# Reviewing a minibinder against a LysR family regulator

The surface covered by the binder was a mostly helical, hydrophobic stretch bordered by charged side chains. It belonged to a LysR family transcriptional regulator from Actinomycetes, and the sequence used may represent just one domain.

Target sequence: MEIRTIRYFLKVVDTGSVSAASYALHVAEPSLSRQIRQLESFLGCELFVRHRGRLHISPAGVRLRPVARDLVTRHDQAVALMRTLPERSEPA

Starting binder, 84 residues: SEAAERRRELARAFLSLLEEADRDGDEGFNEAIREIAEHFFSALREAEEAGGGENDEELDPLLPLTYFVLREIVELRRRAREAA

This is the structural model for those sequences.
């Protein structure tokens, strides 16, 4: 599981479908679907359910959405800070 | 219970990562880590208040999610130090 797995989850939530999310992310649908299943396996719960062939966010997915968004923001802040630090700022 | 045991193990691992993350940390890193820690301990506190009873048969997925992100940030910093 990677940080991009969380981003993929958020994109599917925001666009409402795997197809729209895969287009927006420029990734193949099978790859996006695989990353979502990996996230669900890691968490031990389903984040989406199918109803009449359509994908819907699960109650767990609804609860995770705001936290997942904040966590990605905090990770991106940490990455940005590293880009502004001097190379080899520590002694020896 | 098994869920309570798993929560305690995850809390210990999270605290270990926090100790590593706070060592020689920058203010910006400390802020990001503090916010992540708030999510983790809020979820942990809610699970404990629900009372390690029948309502708590599985681990709250927020706990492994927040742990994963903290670990990624700590590893990101560790690799930056090693590359320096």
């Amino acid at each position: 599981m990677e940080i991009r797995t969380i981003r993929y989850f958020l994109k599917v939530v925001d666009t409402g479908s795997v197809s729209a999310a895969s287009y927006a992310l420029h990734v193949a649908e099978p790859s996006l679907s695989r990353q979502i299943r990996q996230l669900e396996s890691f968490l031990g719960c389903e984040l989406f359910v199918r109803h009449r062939g359509r994908l819907h966010i699960s109650p767990a997915g609804v609860r995770l959405r705001p936290v997942a968004r904040d966590l990605v923001t905090r990770h991106d802040q940490a990455v940005a800070l590293m880009r502004t630090l001097p190379e080899r700022s520590e002694p020896a | 219970s098994e869920a309570a045991e798993r929560r305690r193990e995850l809390a210990r691992a999270f605290l270990s990562l926090l100790e590593e993350a706070d060592r020689d940390g920058d203010e910006g890193f400390n802020e990001a880590i503090r916010e992540i820690a708030e999510h983790f301990f809020s979820a942990l506190r809610e699970a404990e208040e629900a009372g390690g009873g029948e309502n708590d048969e599985e681990l709250d997925p927020l706990l492994p999610l927040t742990y994963f992100v903290l670990r990624e940030i700590v590893e990101l910093r560790r690799r930056a130090r090693e590359a320096a």

The binder's third helix lay across target Ile3, Ile6, Phe42, Leu43, Leu64 and Leu71 and reached as far as Met82. Its second helix ran alongside target Val67, Asp70, Arg74 and Ala78.

All structures and binding effects described here came from calculation, not from experiment. In each round, a script mutated the best design so far, called the baseline. Residues below are the binder's unless marked as the target's.

## Round 1: glutamate in place of Asp60

Asp60, in the third helix, formed a salt bridge with target Arg63. With glutamate, predicted binding was weaker, and the baseline stood. Glu60 only grazed that arginine. The charge was the same, so the extra methylene probably put the carboxylate out of position.

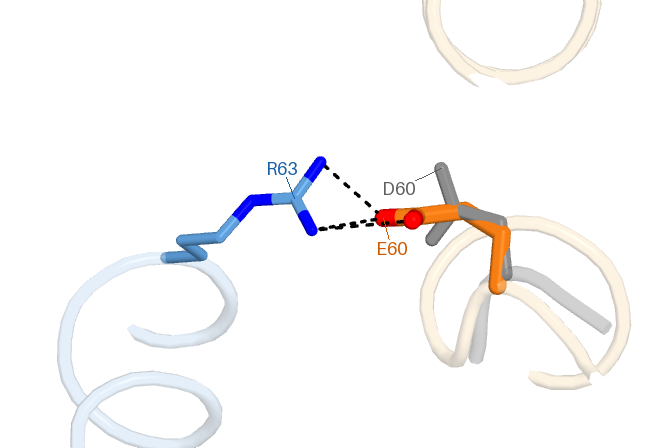
Glutamate in place of Asp60 near target Arg63, with the old side chain gray, the new one orange and target residues blue. These views use one predicted model apiece and draw its polar contacts as dashes; the discussion ignores those that don't recur across predictions.

## Round 2: glycine in place of Pro61, lysine in place of Arg81

Pro61 rested against target Leu43, Cys45 and Leu64, while Arg81, far along the same helix, had no consistent partner. Predicted binding was much weaker, and both mutations were dropped. Gly61 kept only a trace of contact with target Leu43, Lys81 found no partner, and Asp60 lost its salt bridge. Losing the rigid, nonpolar proline ring was the likelier cause, though it was not tested alone.

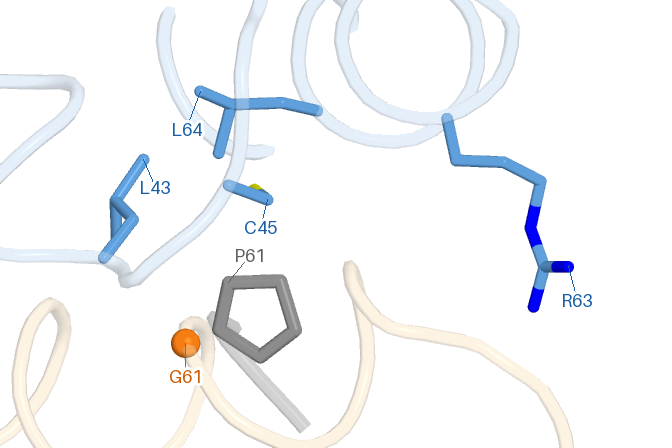
Glycine in place of Pro61, with target Leu43, Cys45, Arg63 and Leu64.

## Round 3: asparagine in place of Asp26, alanine in place of Glu82

Neither Asp26, in a loop, nor Glu82, in the third helix, touched the target consistently. The pair gave stronger predicted binding and became the baseline. Asn26 brushed target Leu81 and Leu85, while Ala82 stayed clear. Arg77 gained contact with target Met82 as Ala80 lost it, and Phe29 left target Leu81. Removing a charge beside the leucines may have helped, but the contacts offered no clear explanation.

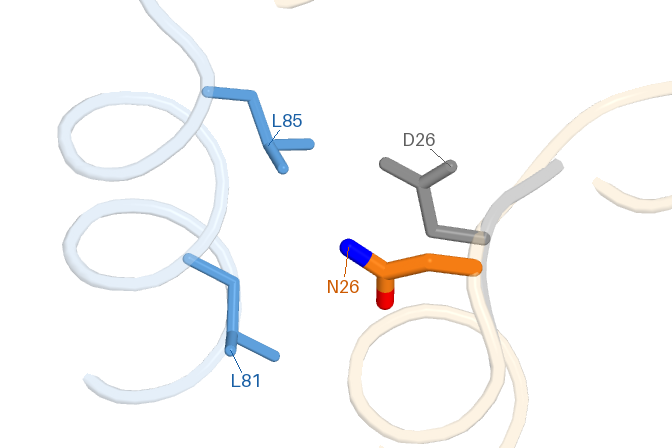
Asparagine in place of Asp26, beside target Leu81 and Leu85.

## Round 4: arginine in place of Pro64

Pro64, in the third helix, lay against target Phe42 and Leu43. Arginine made predicted binding stronger and was carried forward. It kept both contacts and hydrogen-bonded to the backbone of target Phe42. Leu65 also reached target Leu43, Pro61 left target Leu64, and Glu58 replaced Asp60 as the partner of target Arg63. A long side chain probably suited this site by covering nonpolar surface while offering a donor to a backbone carbonyl.

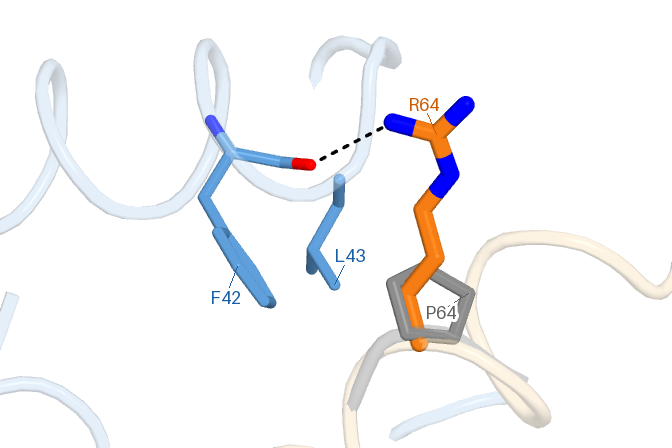
Arginine in place of Pro64, with target Phe42 and Leu43.

## Round 5: leucine in place of Phe29 and Phe68, lysine in place of Pro61, isoleucine in place of Leu76

Phe29 touched target Ala78 and Met82, and Leu76 also met that methionine. Pro61 sat on target Leu43 and Cys45, while Phe68 spanned target Met1, Glu2, Ile3, Ile6 and Phe42. Predicted binding fell to a much weaker level, so the baseline was retained. The variant could not be placed reliably on the target. Shrinking two aromatic residues and putting a charge on a nonpolar patch could each have contributed.

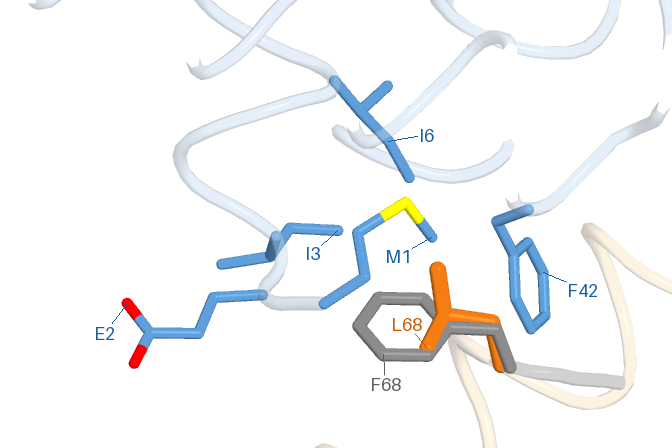
Leucine in place of Phe68, with target Met1, Glu2, Ile3, Ile6 and Phe42.

## Round 6: aspartate in place of Asn55

Asn55 sat in a loop with no lasting target contact. Predicted binding was about the same, and the mutation was not adopted. Asp55 also stayed clear, and the loss of a salt bridge between Glu46 and target Arg63 carried no evident cost.

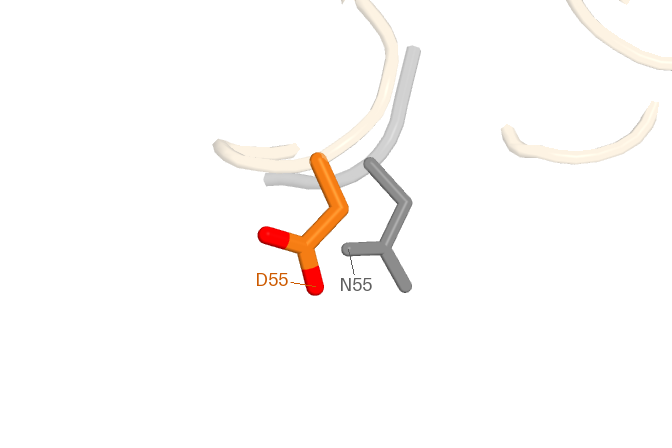
Aspartate in place of Asn55, with no target residue near enough to draw.

## Round 7: serine in place of Gly52, leucine in place of Arg77

Gly52 was a loop residue without a target partner, and Arg77 leaned on target Met82. The pair left predicted binding essentially unchanged and was set aside. Ser52 made no regular contact, while Leu77 still touched the methionine, suggesting that this contact needed only a nonpolar stretch of side chain.

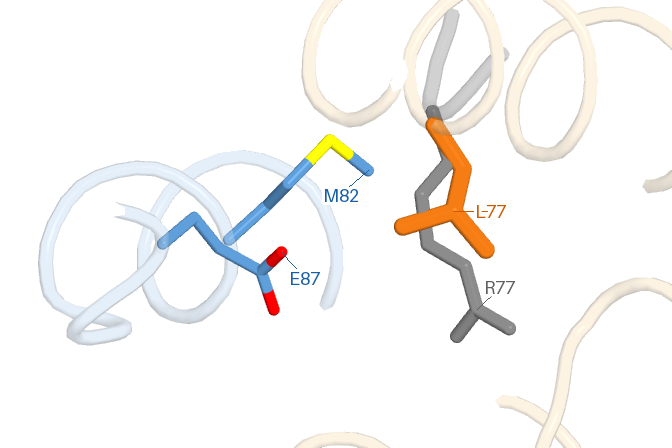
Leucine in place of Arg77, with target Met82 and Glu87.

## Round 8: glycine in place of Glu35, lysine in place of Arg64

Glu35, in the second helix, lay against target Arg74 but close to the like charge of target Asp70. Arg64 covered target Phe42 and Leu43 and bonded to the former's backbone. Little changed in predicted binding, and the baseline stayed. Gly35 scarcely reached the arginine, while Lys64 kept both contacts and bonded to the backbone of target Leu43. Lysine apparently could do arginine's job, and glycine may have traded lost packing for less repulsion.

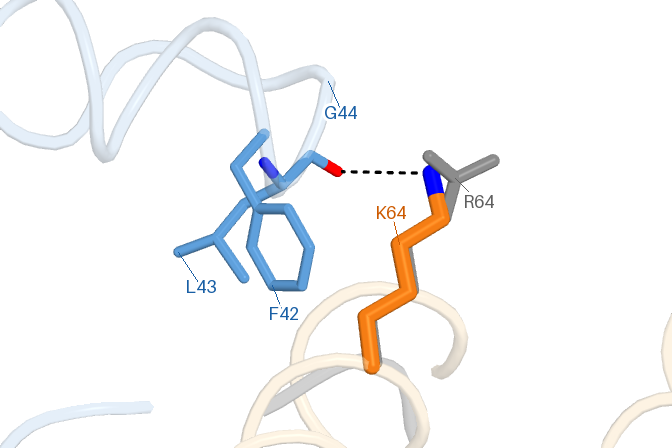
Lysine in place of Arg64, with target Phe42, Leu43 and Gly44.

## Round 9: glutamate in place of Ala32

Ala32, in the second helix, touched target Arg74 and Gln77. Predicted binding held roughly level, so alanine remained. Both Glu32 and Glu35 formed salt bridges with target Arg74, while Gly28 lost its backbone hydrogen bond to target Gln77. Exposed ion pairs often barely repay the cost of shedding water, which may have applied here.

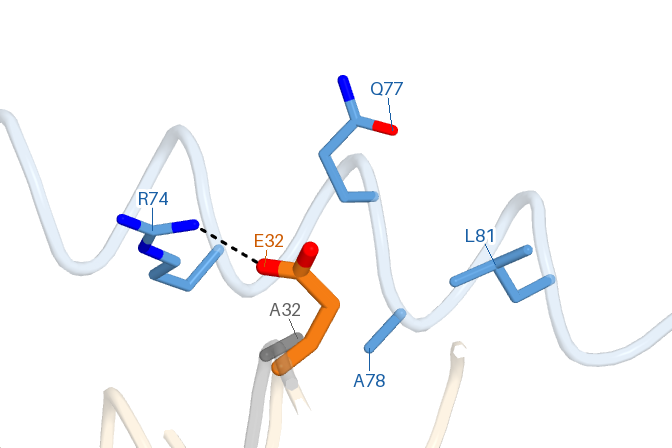
Glutamate in place of Ala32, with target Arg74, Gln77, Ala78 and Leu81.

## Round 10: glutamine in place of Ala84

Ala84, the last residue, had no stable contact. Glutamine made no appreciable difference to predicted binding and was not kept. It only skimmed target Glu87, probably too peripheral a contact to matter.

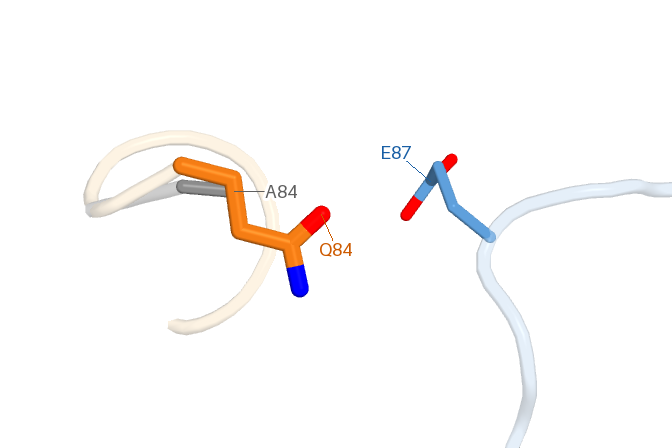
Glutamine in place of Ala84, near target Glu87.

## Round 11: valine in place of Pro61, tryptophan in place of Leu62, phenylalanine in place of Leu65, histidine in place of Val69

Along the third helix, Pro61 met target Leu43 and Cys45, and Leu62 met target Arg63, Leu64 and Val67. Leu65 nestled among target Ile6, Leu43, Leu64, Ala68 and Leu71, the last of which Val69 also touched. Predicted binding was far weaker, and the set was discarded. No dependable binding arrangement emerged. Three larger rings plausibly overcrowded the interface, although no single mutation could be blamed.

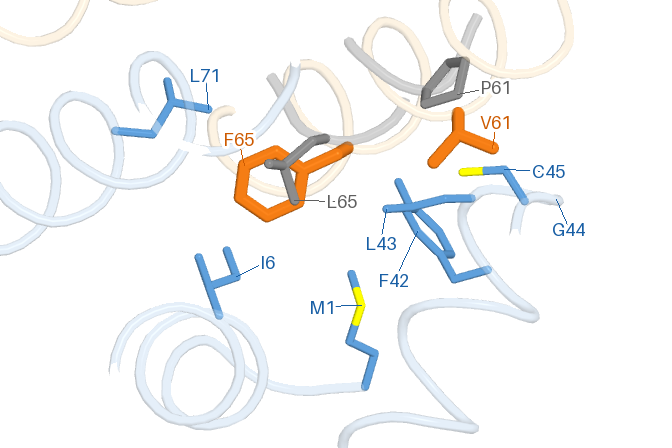
Phenylalanine in place of Leu65 and valine in place of Pro61, laid onto the earlier design's pose near target Ile6, Leu43, Cys45 and Leu71.

## Round 12: aspartate in place of Asn55, isoleucine in place of Glu57 and Leu62, threonine in place of Glu58

The loop residues Asn55 and Glu57 had no regular partners. Glu58 formed a salt bridge with target Arg63, and Leu62 touched target Arg63, Leu64 and Val67. Stronger predicted binding made this variant the baseline. Asp55 remained free, and Ile57 lightly touched target Cys45 and Ala60. Thr58 settled against target Ala60 and Arg63, and Ile62 against target Arg63 and Val67. Since Asp55 alone had been neutral, the gain probably came from among the other three, perhaps because compact, uncharged side chains suited this edge.

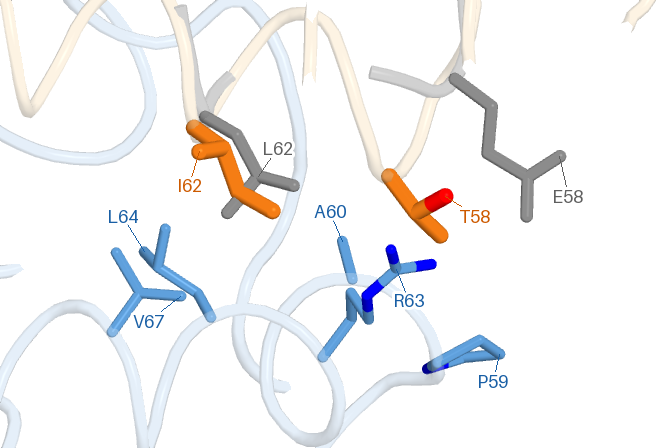
Isoleucine in place of Leu62 and threonine in place of Glu58, with target Pro59, Ala60, Arg63, Leu64 and Val67.

## Round 13: tyrosine in place of Leu65, glycine in place of Thr66

Leu65 occupied the nonpolar site between target Ile6, Leu43, Leu64, Ala68 and Leu71, and Thr66 adjoined that last leucine. Much weaker predicted binding left the baseline in place. The model gave no trustworthy position for the binder. Tyrosine may have fitted the site poorly, and glycine may have loosened the helix.

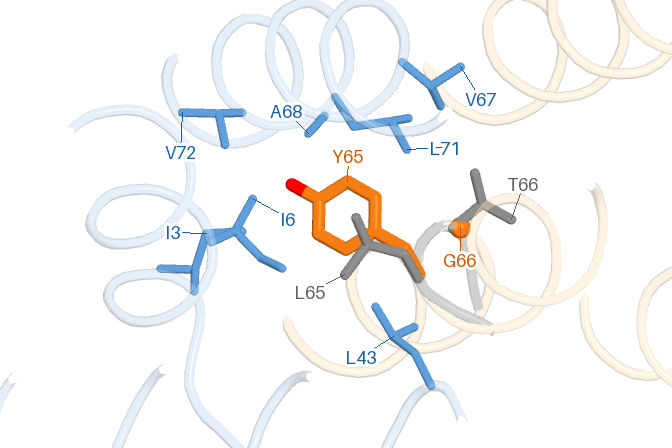
Tyrosine in place of Leu65 and glycine in place of Thr66, near target Ile6, Leu43, Ala68 and Leu71.

## Round 14: tryptophan in place of Ile36

Ile36, in the second helix, pressed against target Leu71 and Arg74. This mutation made predicted binding much weaker and was rejected. Trp36 kept both partners, but Phe29 lost target Ala78 and Met82, and Gly28 lost its bond to target Gln77. The bulky indole probably levered that end of the helix away, outweighing small contact gains by Arg64 and Val69.

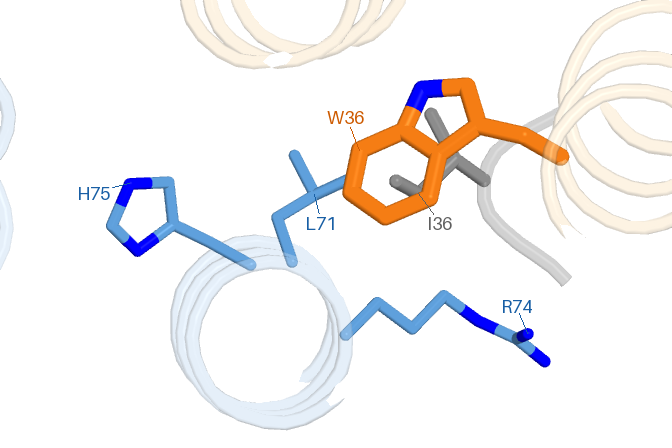
Tryptophan in place of Ile36, with target Leu71, Arg74 and His75.

## Round 15: arginine in place of Gly28, proline in place of Arg64, alanine in place of Leu70, aspartate in place of Glu72

Gly28 made a backbone hydrogen bond to target Gln77, and Arg64 now bonded to the backbone of target Leu43. Leu70 had no partner, and Glu72 touched target Ile3. Predicted binding came out weaker, and none of the four was retained. Arg28 reached target Leu81, Ala70 stayed clear, and Asp72 added a hydrogen bond to target His75. Pro64 touched target Phe42 and Leu43 without a hydrogen bond, and Phe29 left target Ala78. Undoing round 4 was a plausible cause, but was not isolated.

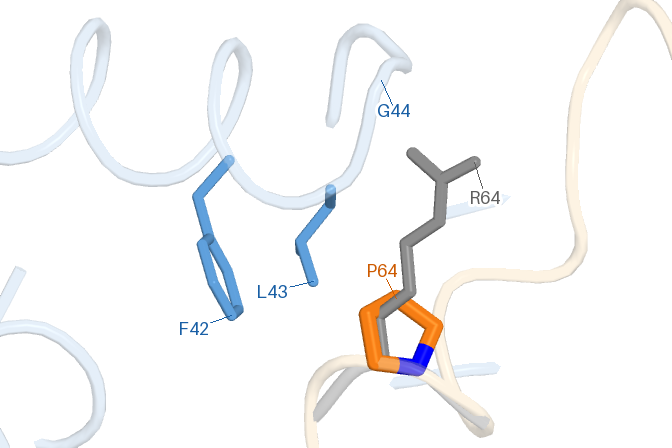
Proline in place of Arg64, with target Phe42, Leu43 and Gly44.

## Round 16: alanine in place of Glu31, methionine in place of Arg81

Glu31 formed a salt bridge with target Arg74. Arg81 lay against target Arg88, with a backbone hydrogen bond but also a like charge. Predicted binding was comparable, and the baseline continued. Neither new residue held a target contact, and Ala32 drew away from target Arg74 and Gln77. These polar contacts seemed dispensable, though relieved repulsion could have masked a loss.

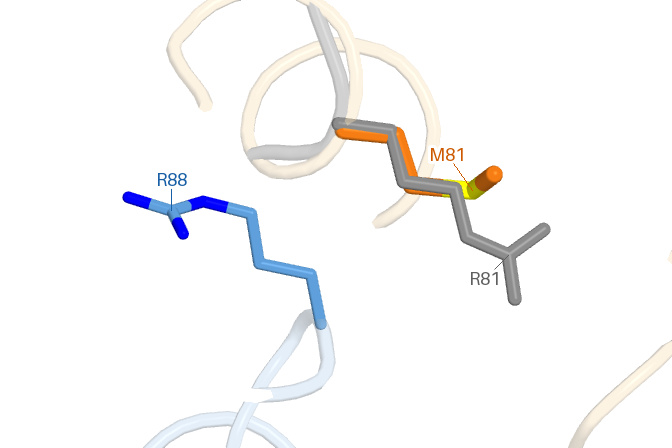
Methionine in place of Arg81, near target Arg88.

## Round 17: methionine in place of Leu65, valine in place of Thr66, lysine in place of Ile73, isoleucine in place of Ala82

Leu65 filled its nonpolar site, with Thr66 beside it on target Leu71. Ile73 touched target His75 and Ala78, and Ala82 just reached target Arg88. The result was far weaker predicted binding, and the variant was abandoned. Its placement on the target was uncertain. Burying a charge at position 73 or losing leucine's branched shape at 65 could have been responsible.

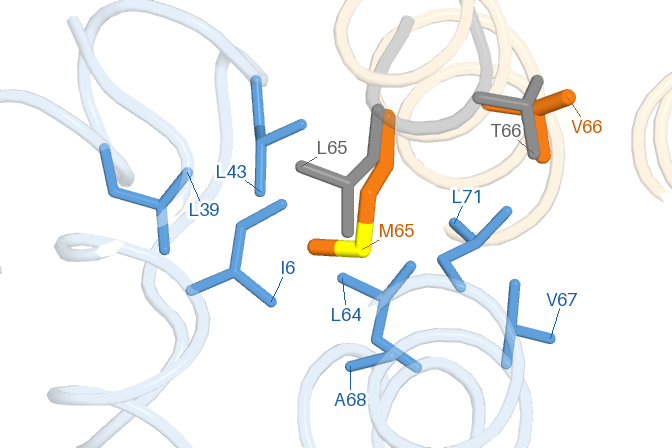
Methionine in place of Leu65 and valine in place of Thr66, near target Ile6, Leu39, Leu43, Leu64 and Leu71.

## Round 18: tyrosine in place of Phe29, isoleucine in place of Ala32

Phe29 contacted target Ala78 and Met82, while Ala32 faced target Arg74, Gln77 and Ala78. Predicted binding hardly moved, so the baseline was kept. Tyr29 held only the methionine, Ile32 kept alanine's partners, and Glu35 replaced Glu31 in the salt bridge to target Arg74. Position 32 apparently had room for larger side chains without rewarding them.

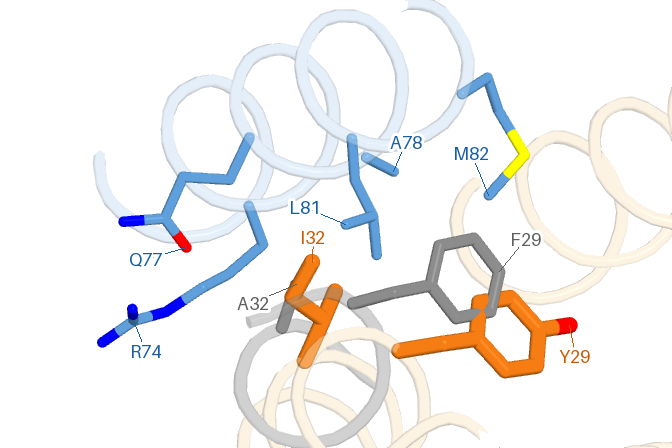
Isoleucine in place of Ala32 and tyrosine in place of Phe29, with target Arg74, Gln77, Ala78, Leu81 and Met82.

## Round 19: aspartate in place of Glu31

Glu31, in the second helix, was paired with target Arg74. Aspartate gave similar predicted binding and was not taken up. The shorter side chain lost the salt bridge and merely brushed target Gln77, again suggesting that this ion pair contributed little.

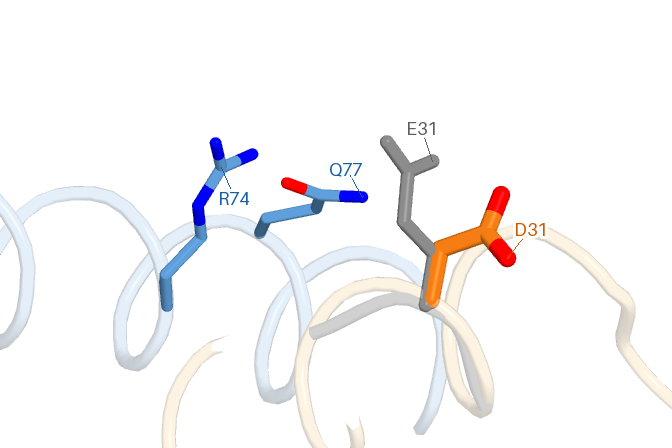
Aspartate in place of Glu31, with target Arg74 and Gln77.

## The resulting design

The best design was the baseline from round 12, carrying Asn26, Asp55, Ile57, Thr58, Ile62, Arg64 and Ala82. Its predicted binding was much stronger than that of the starting binder, and its interface was modelled with confidence.

Final sequence: SEAAERRRELARAFLSLLEEADRDGNEGFNEAIREIAEHFFSALREAEEAGGGEDDITLDPILRLTYFVLREIVELRRRARAAA

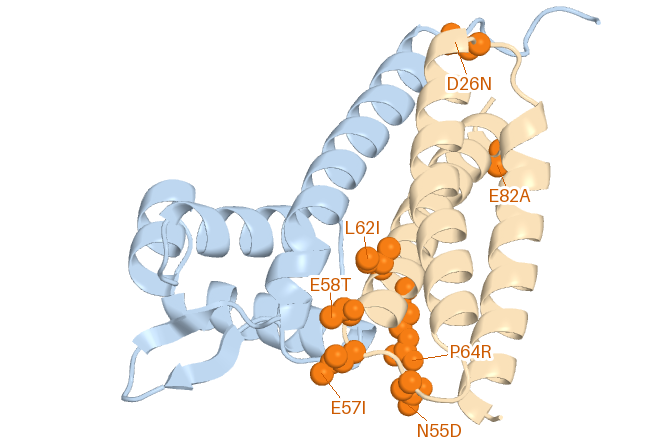
The final complex, with the target pale blue, the binder pale orange and side chains that differ from the start as orange spheres.

## What this target wants from a binder

The predictions favored a closely fitted nonpolar face on the third helix: Pro61 on target Leu43 and Cys45, Leu65 between target Ile6 and Leu71, and aromatic Phe68 over the target's N-terminus, supported by Thr66, Val69 and Ile73. Every variant that altered these positions had much weaker predicted binding, although each carried several mutations.

At position 64, they favored a long donor able to reach the target backbone around Phe42 and Leu43. Arginine there was the only gain traced to a single mutation, and lysine appeared to serve as well. Compact, uncharged residues at 57, 58 and 62 were favored as a group, as was the pairing of Asn26 with Ala82.

On the second helix, the predictions favored isoleucine over tryptophan at 36 and, more tentatively, an aromatic residue at 29 beside target Met82. Adding or removing salt bridges to target Arg74 mattered little. The changes to avoid were extra bulk at 36 and, on less direct evidence, larger rings, charges or glycine within the nonpolar face.